The target is the DUF177 domain protein from Campylobacter.

Target sequence: MKIRFDRLSAIPINFESSIDEVKFSGNIKKFSLNLAKCDGYLTGKLDHICDSCGADIVLNLNEELNLYLSDGIYKDKDDELSNTIEFYNGQIDTDEILISELEAYKSDYFYCDKCKILKGE

Starting minibinder sequence: QHPPGEKRKFTARMYVRIWNPDKGSYEEKELYQEIEAPSPRQAVRQARAMFARALVRLRKEHPNIVYAELSVYSEDPEDARRAKELLSQ

Structure prediction before any mutation:
Amino acid sequence: MKIRFDRLSAIPINFESSIDEVKFSGNIKKFSLNLAKCDGYLTGKLDHICDSCGADIVLNLNEELNLYLSDGIYKDKDDELSNTIEFYNGQIDTDEILISELEAYKSDYFYCDKCKILKGE
Amino acid sequence: QHPPGEKRKFTARMYVRIWNPDKGSYEEKELYQEIEAPSPRQAVRQARAMFARALVRLRKEHPNIVYAELSVYSEDPEDARRAKELLSQ
Repeated sequence: MKIRFDRLSAIPINFESSIDEVKFSGNIKKFSLNLAKCDGYLTGKLDHICDSCGADIVLNLNEELNLYLSDGIYKDKDDELSNTIEFYNGQIDTDEILISELEAYKSDYFYCDKCKILKGE
Repeated sequence: QHPPGEKRKFTARMYVRIWNPDKGSYEEKELYQEIEAPSPRQAVRQARAMFARALVRLRKEHPNIVYAELSVYSEDPEDARRAKELLSQ
């Protein structure tokens, strides 16, 4: 879903994006001159592989996402670690956000049932 | 112990050490963010995503980063212990 930043207001608008069996849904509102706020959920099923043995596994997603969306380059404040995604050309693409969040989710460690047992868990 | 799904507070801390060749010394940066999450695992996952994104931005500004570390804290001792375990995987 493509959303024009210049059409956002303090009133949240709903969005929904999906890829395969994964859904990203929520709302977006204007937060400040150069920022939007995105509050949403990442839900569904994601195919993945065991990080130990490479066996196929299925991850069940149920993640809340609270993101800032920056119109162009975001300069971090000195002591603030922000959860901010940059967008360009005045357009927010919620499909691109979904893809980015799935890659971040996959950066964790996941194991099949067999490898969980071998690890003494 | 917390009711299942109840959101609670965690603090993400990013520590960065940067070599300054002009001064012949290290510079340090600390960045903080409060996270509300229903579990230590979700808090750590959010913290890792923020850490990875911030590190990309910081490396563009500071090409001489020699060390970066993520920590996740909580006032609840059980949550704090679990977050440390998850980060040490």

Nothing here was measured: all structures and effects on binding are computational predictions.

Round 1 makes the mutation Lys60→Arg in the binder's first helix. The starting design, our initial reference, cannot be placed reliably on the target, so the lysine's contacts are unknown. Predicted affinity rises sharply. Arg60 rests against target Ile73 and forms a salt bridge with Glu86. Since the charge is unchanged, the gain probably comes from arginine's longer reach and flat guanidinium group, which pairs well with a carboxylate. This variant becomes the reference, on which further mutations are made.

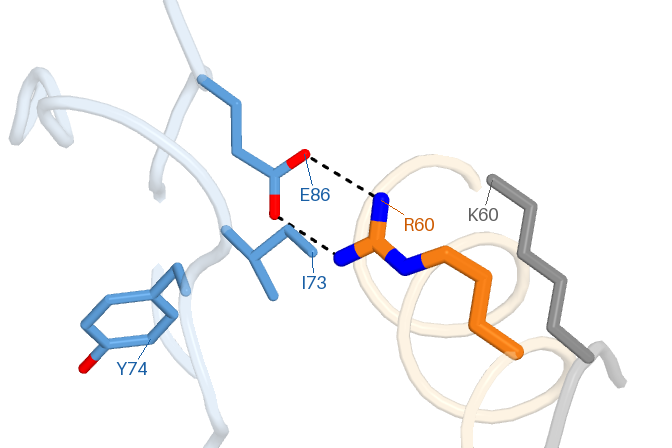
Lys60→Arg, with the old side chain in gray, the new one in orange, and target Ile73, Tyr74 and Glu86 in blue. Dashes in these pictures mark polar contacts in a single prediction; the description keeps to bonds found in a majority of the models.

Round 2 tries Ala37→Arg in the binder's second strand, where alanine has no lasting contact with the target. Predicted affinity is higher. Arg37 lies against target Glu64 and hydrogen bonds to its backbone and to Asn66, although binder Met50 loses contact with target Ser82. The long side chain seems to reach polar partners that a methyl group cannot. Arg37 joins the reference.

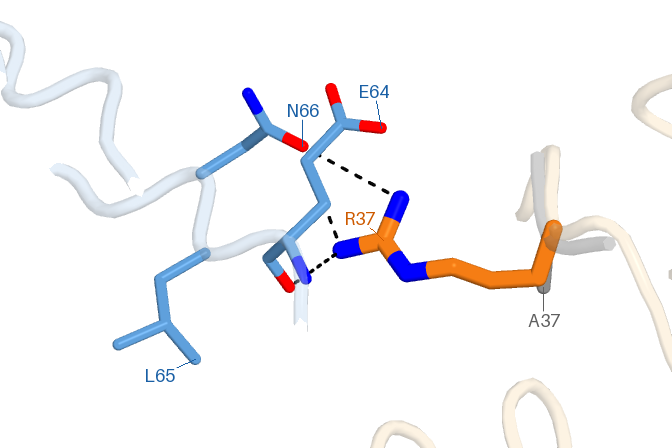
Ala37→Arg beside target Glu64, Leu65 and Asn66.

In round 3, Arg37→Pro replaces the arginine that engages target Glu64 and Asn66. Predicted affinity falls. Proline makes no persistent contact, and binder Gln33 loses its hydrogen bond to the backbone of target Leu81. The likely cost is the loss of arginine's interactions, and proline's ring may also distort the strand. Arg37 stays.

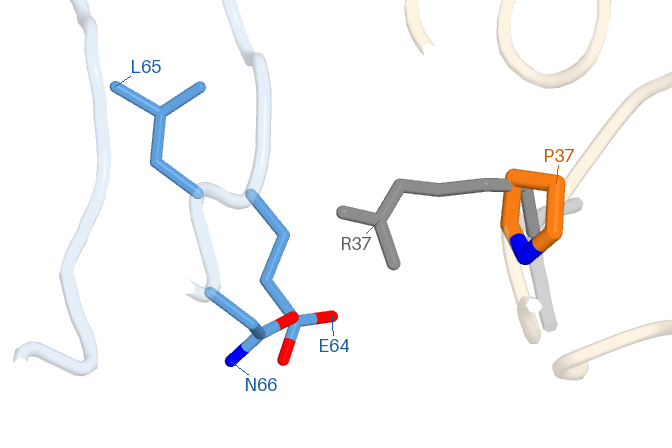
Arg37→Pro with target Glu64, Leu65 and Asn66.

Round 4 tests Glu30→Ile in the second strand, where the glutamate only grazes target Asp79. Predicted affinity is essentially unchanged. Isoleucine brushes target Asp78 and Asp79, and binder Lys29 loses its salt bridge to Asp78. Position 30 appears too peripheral for this swap to matter, and the reference keeps Glu30.

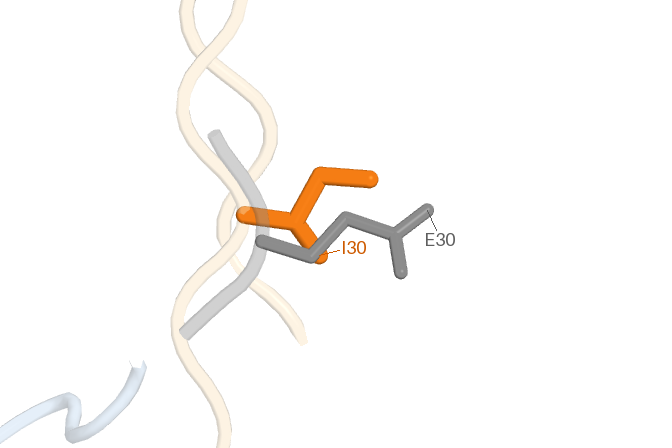
Glu30→Ile, with no target residue near enough to draw.

Round 5 introduces Leu58→Lys in the first helix, at a residue in faint contact with target Asp76. Predicted affinity holds about level. Lysine is just as marginal and forms no salt bridge, which suggests that a nearby opposite charge is not enough. Elsewhere, binder Met50 regains target Ser82 and binder Arg53 hydrogen bonds to target Asn83, while binder Lys29, Gln33 and Arg48 lose polar links to target Asp78, Leu81 and Asp108, respectively. The mutation is not kept.

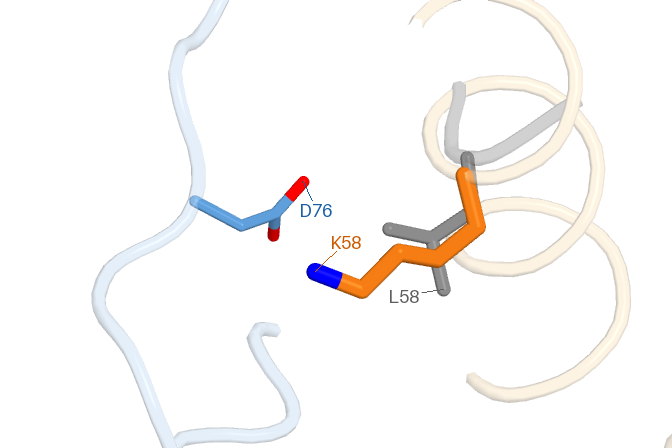
Leu58→Lys near target Asp76.

Round 6 makes Arg53→Phe in the same helix. This arginine packs against target Ile85, hydrogen bonds to Ser100 and forms a salt bridge with Glu101. Predicted affinity is far lower. The variant has no dependable binding pose, so its contacts cannot be read. A rigid, uncharged ring presumably cannot satisfy the serine and glutamate as arginine does. The reference is unchanged.

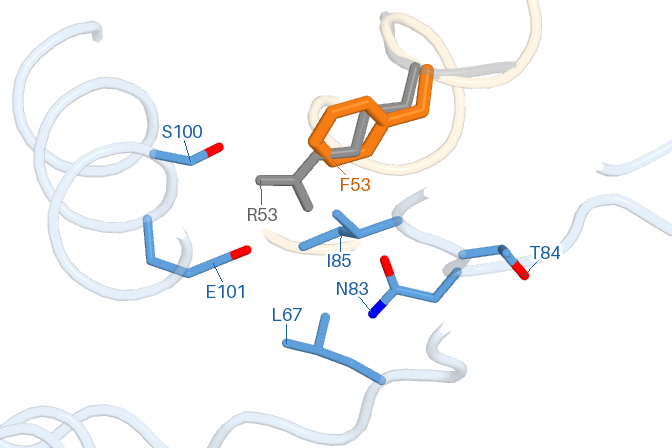
Arg53→Phe laid onto the reference pose, with target Leu67, Asn83, Thr84, Ile85, Ser100 and Glu101.

In round 7, Arg53→Gln puts a neutral polar residue where arginine meets target Ile85, Ser100 and Glu101. Predicted affinity falls steeply. Glutamine only skims target Thr84 and Ser100. Taken with the phenylalanine result, this implies that the site needs length and positive charge, and that neither bulk nor polarity suffices. Arg53 is retained.

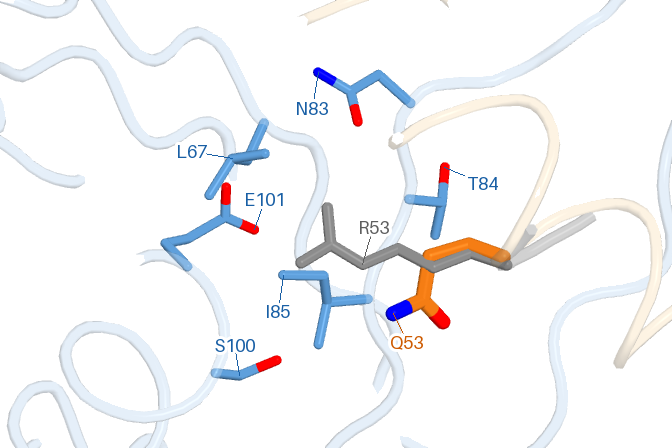
Arg53→Gln among target Leu67, Asn83, Thr84, Ile85, Ser100 and Glu101.

Round 8 moves a helical turn along, to Arg57→Glu. The arginine lies against target Tyr74 and Glu86, forms a salt bridge with Asp76, and hydrogen bonds to the backbones of Ser82 and Thr84. The result is a much lower predicted affinity. No trustworthy pose emerges, plausibly because glutamate faces like charges and cannot donate hydrogen bonds to backbone carbonyls. The mutation is dropped.

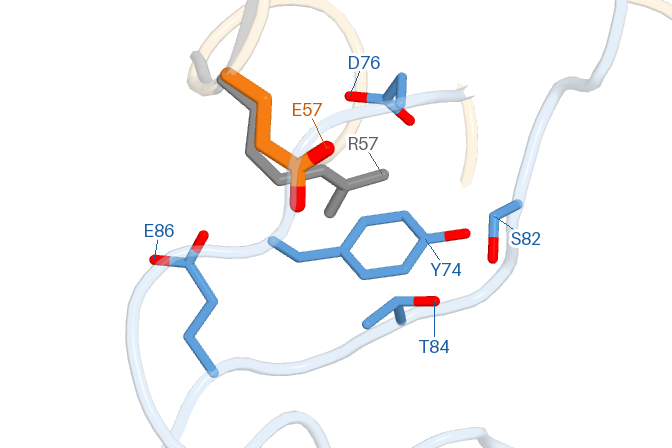
Arg57→Glu superimposed on the reference pose, with target Tyr74, Asp76, Ser82, Thr84 and Glu86.

Round 9 tries Arg57→Ser, exchanging the partner of target Asp76 and its neighbors for a small, neutral residue. Predicted affinity falls a long way. Serine hydrogen bonds to the backbone of target Tyr74 but reproduces none of arginine's interactions. Other contacts shift too: binder Leu31 gains target Asp76, for example, and binder Arg53 trades target Ser100 for Asn83. Because serine is uncharged, repulsion is unlikely to be the whole explanation for the glutamate result. Arg57 remains.

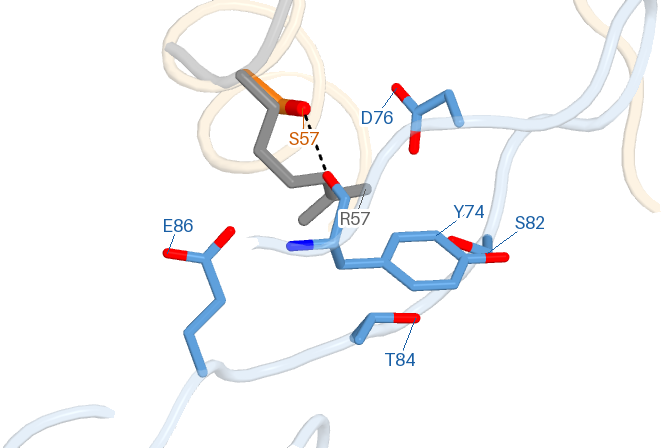
Arg57→Ser with target Tyr74, Asp76, Ser82, Thr84 and Glu86.

Round 10 tests Ala49→Phe in the first helix, where alanine lightly touches target Ala104. Predicted affinity is lower. The ring packs against target Glu101 and Ala104, but binder Arg57 loses its packing with target Glu86. The added bulk may nudge the helix out of position, so more local contact need not improve the whole interface. The reference keeps alanine.

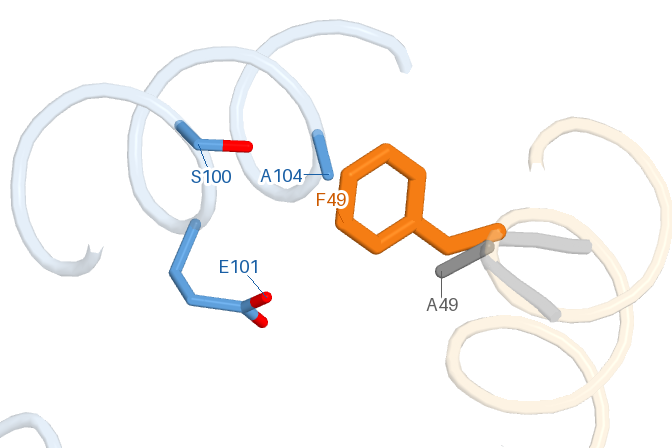
Ala49→Phe beside target Ser100, Glu101 and Ala104.

In round 11, Tyr32→Asn alters a second-strand residue whose backbone hydrogen bonds to the backbones of target Asp79 and Leu81. There is little change in predicted affinity. Asparagine preserves those bonds, probably because main-chain pairing depends little on this side chain. Binder Arg45 gains packing against target Asp108, and binder Gln33 loses its hydrogen bond to target Leu81. Tyr32 stays in the reference.

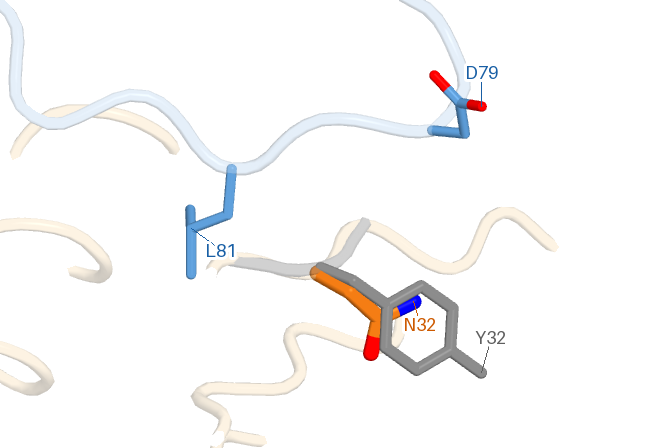
Tyr32→Asn alongside target Asp79 and Leu81.

Round 12 introduces Met50→Ser in the first helix, where methionine sits against target Leu81 and Asn83. Predicted affinity rises. Serine touches the same residues, while binder Arg53 gains a hydrogen bond to Asn83 and binder Arg45 packs against target Asp108. Each of those gains has appeared before without a benefit, so the contacts do not fully explain the result. A smaller, polar side chain may let the helix settle more comfortably. Ser50 is carried into the reference.

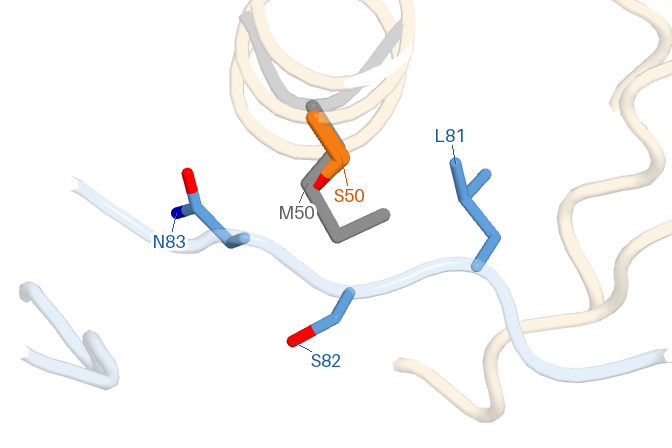
Met50→Ser with target Leu81, Ser82 and Asn83.

Round 13 makes Arg57→Asn, at a residue that still engages target Tyr74, Asp76, Ser82, Thr84 and Glu86. This variant's predicted affinity is far lower. Asparagine retains only the packing against Tyr74. Its amide can donate hydrogen bonds, but it is uncharged and probably too short to reach arginine's backbone partners. The mutation is set aside.

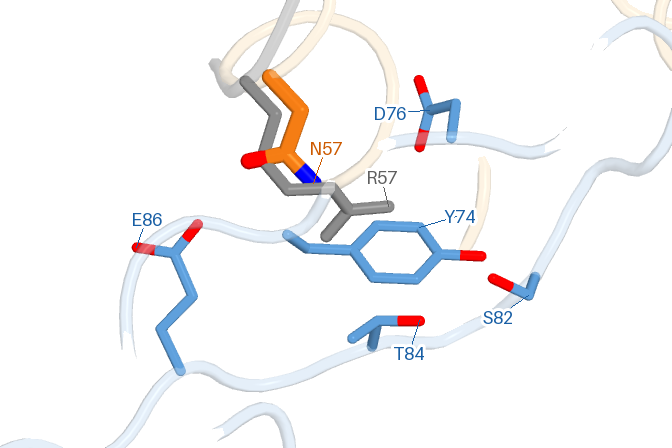
Arg57→Asn facing target Tyr74, Asp76, Ser82, Thr84 and Glu86.

Round 14 tries Arg57→Met, a long nonpolar substitute for the arginine that pairs with target Asp76 and bonds to the Ser82 and Thr84 backbones. Predicted affinity falls heavily. Methionine packs against target Tyr74, Thr84 and Glu86 but makes no polar bonds. Among other shifts, binder Arg60 loses target Ile73, and binder Arg45 moves its packing from target Asp108 to Glu63. Length without charge or hydrogen-bond donors appears insufficient, and arginine is kept.

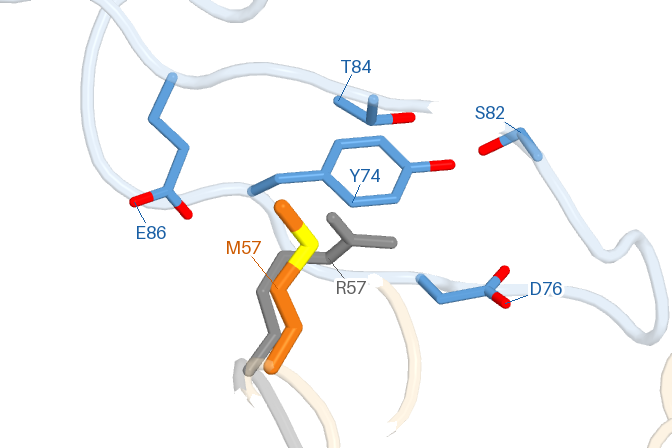
Arg57→Met among target Tyr74, Asp76, Ser82, Thr84 and Glu86.

In round 15, Leu31→Met changes a second-strand residue nestled against target Asp79, Glu80 and Leu81. Predicted affinity stays about the same. Methionine contacts the same stretch of loop, suggesting that either medium-sized hydrophobic side chain can fill this space. The reference retains leucine.

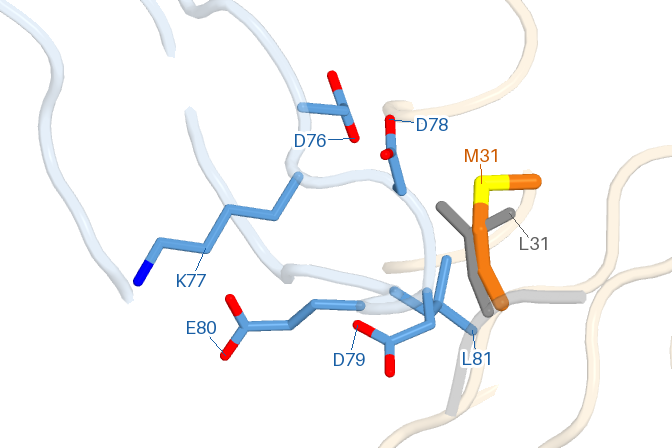
Leu31→Met beside the target loop from Asp76 to Leu81.

Round 16 tests Arg57→Leu, placing a branched hydrophobic residue where arginine spans target Tyr74, Asp76, Ser82, Thr84 and Glu86. Predicted affinity is much lower. Leucine touches only Tyr74, and binder Arg45 and Arg60 lose their packing against target Asp108 and Ile73, respectively. Like the other replacements here, it lacks the combination of reach, positive charge and hydrogen bonding that the site seems to need. Arg57 stays.

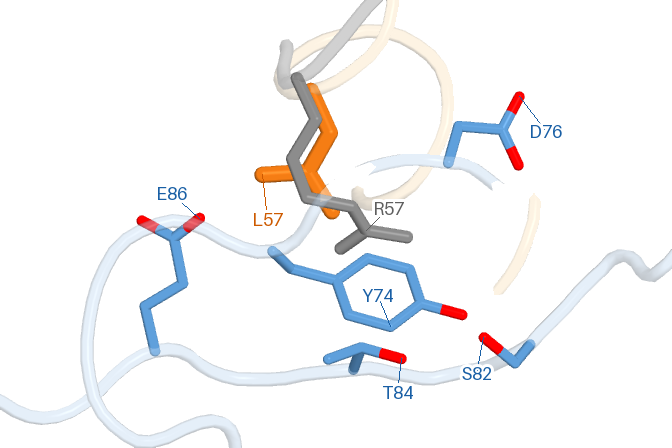
Arg57→Leu with target Tyr74, Asp76, Ser82, Thr84 and Glu86.

Round 17 introduces Met14→Trp in the binder's first strand, where methionine leans on target Leu81. Predicted affinity falls sharply. Tryptophan still contacts Leu81, and binder Lys29 loses its salt bridge to target Asp78. That bridge also vanishes in rounds 4 and 5 at no apparent cost, so the contacts leave the fall unexplained. The large, rigid indole may crowd a space that suits flexible methionine. Met14 is retained.

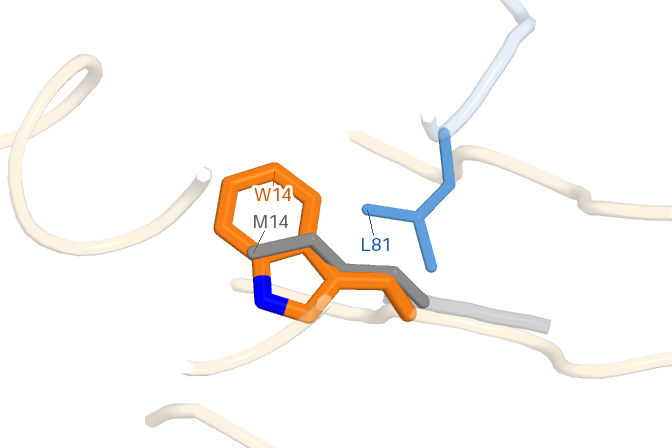
Met14→Trp next to target Leu81.

The best design overall is the reference from round 12, which carries Ala37→Arg + Met50→Ser + Lys60→Arg. Its predicted affinity is far higher than that of the starting design, and its interface is modelled with confidence.

Final sequence: QHPPGEKRKFTARMYVRIWNPDKGSYEEKELYQEIERPSPRQAVRQARASFARALVRLRREHPNIVYAELSVYSEDPEDARRAKELLSQ

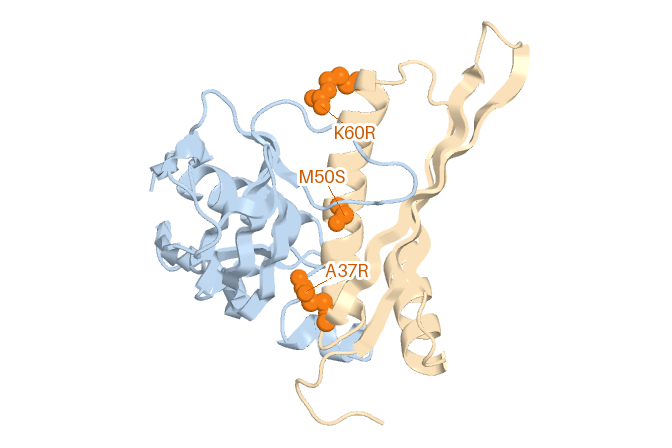
The whole final complex, with the target in pale blue, the binder in pale orange, and the side chains from Ala37→Arg + Met50→Ser + Lys60→Arg as orange spheres.

Against this acidic target surface, the predictions favor a binder helix lined with arginines. Binder Arg53 pairs with target Glu101, Arg57 with target Asp76, and Arg60 with target Glu86, and each also packs against a hydrophobic or aromatic neighbor. Every alternative examined at these positions gives far lower predicted affinity, even lysine at position 60. Binder Arg41 and Arg45 extend the pattern toward target Asp108, though neither is tested by mutation. On the second strand, arginine is also favored at position 37, where it reaches target Glu64 and Asn66.

Around target Leu81, the predictions favor a close fit with modest side chains: methionine at binder position 14, leucine or methionine at 31, a small serine at 50, and backbone pairing at 32, where tyrosine and asparagine serve about equally. The swaps tried at the binder's peripheral positions 30 and 58 make little difference. The changes to avoid, by these predictions, are shortening, neutralizing or reversing the charge of the key arginines, placing proline at 37, and putting bulky aromatic rings at 14 or 49.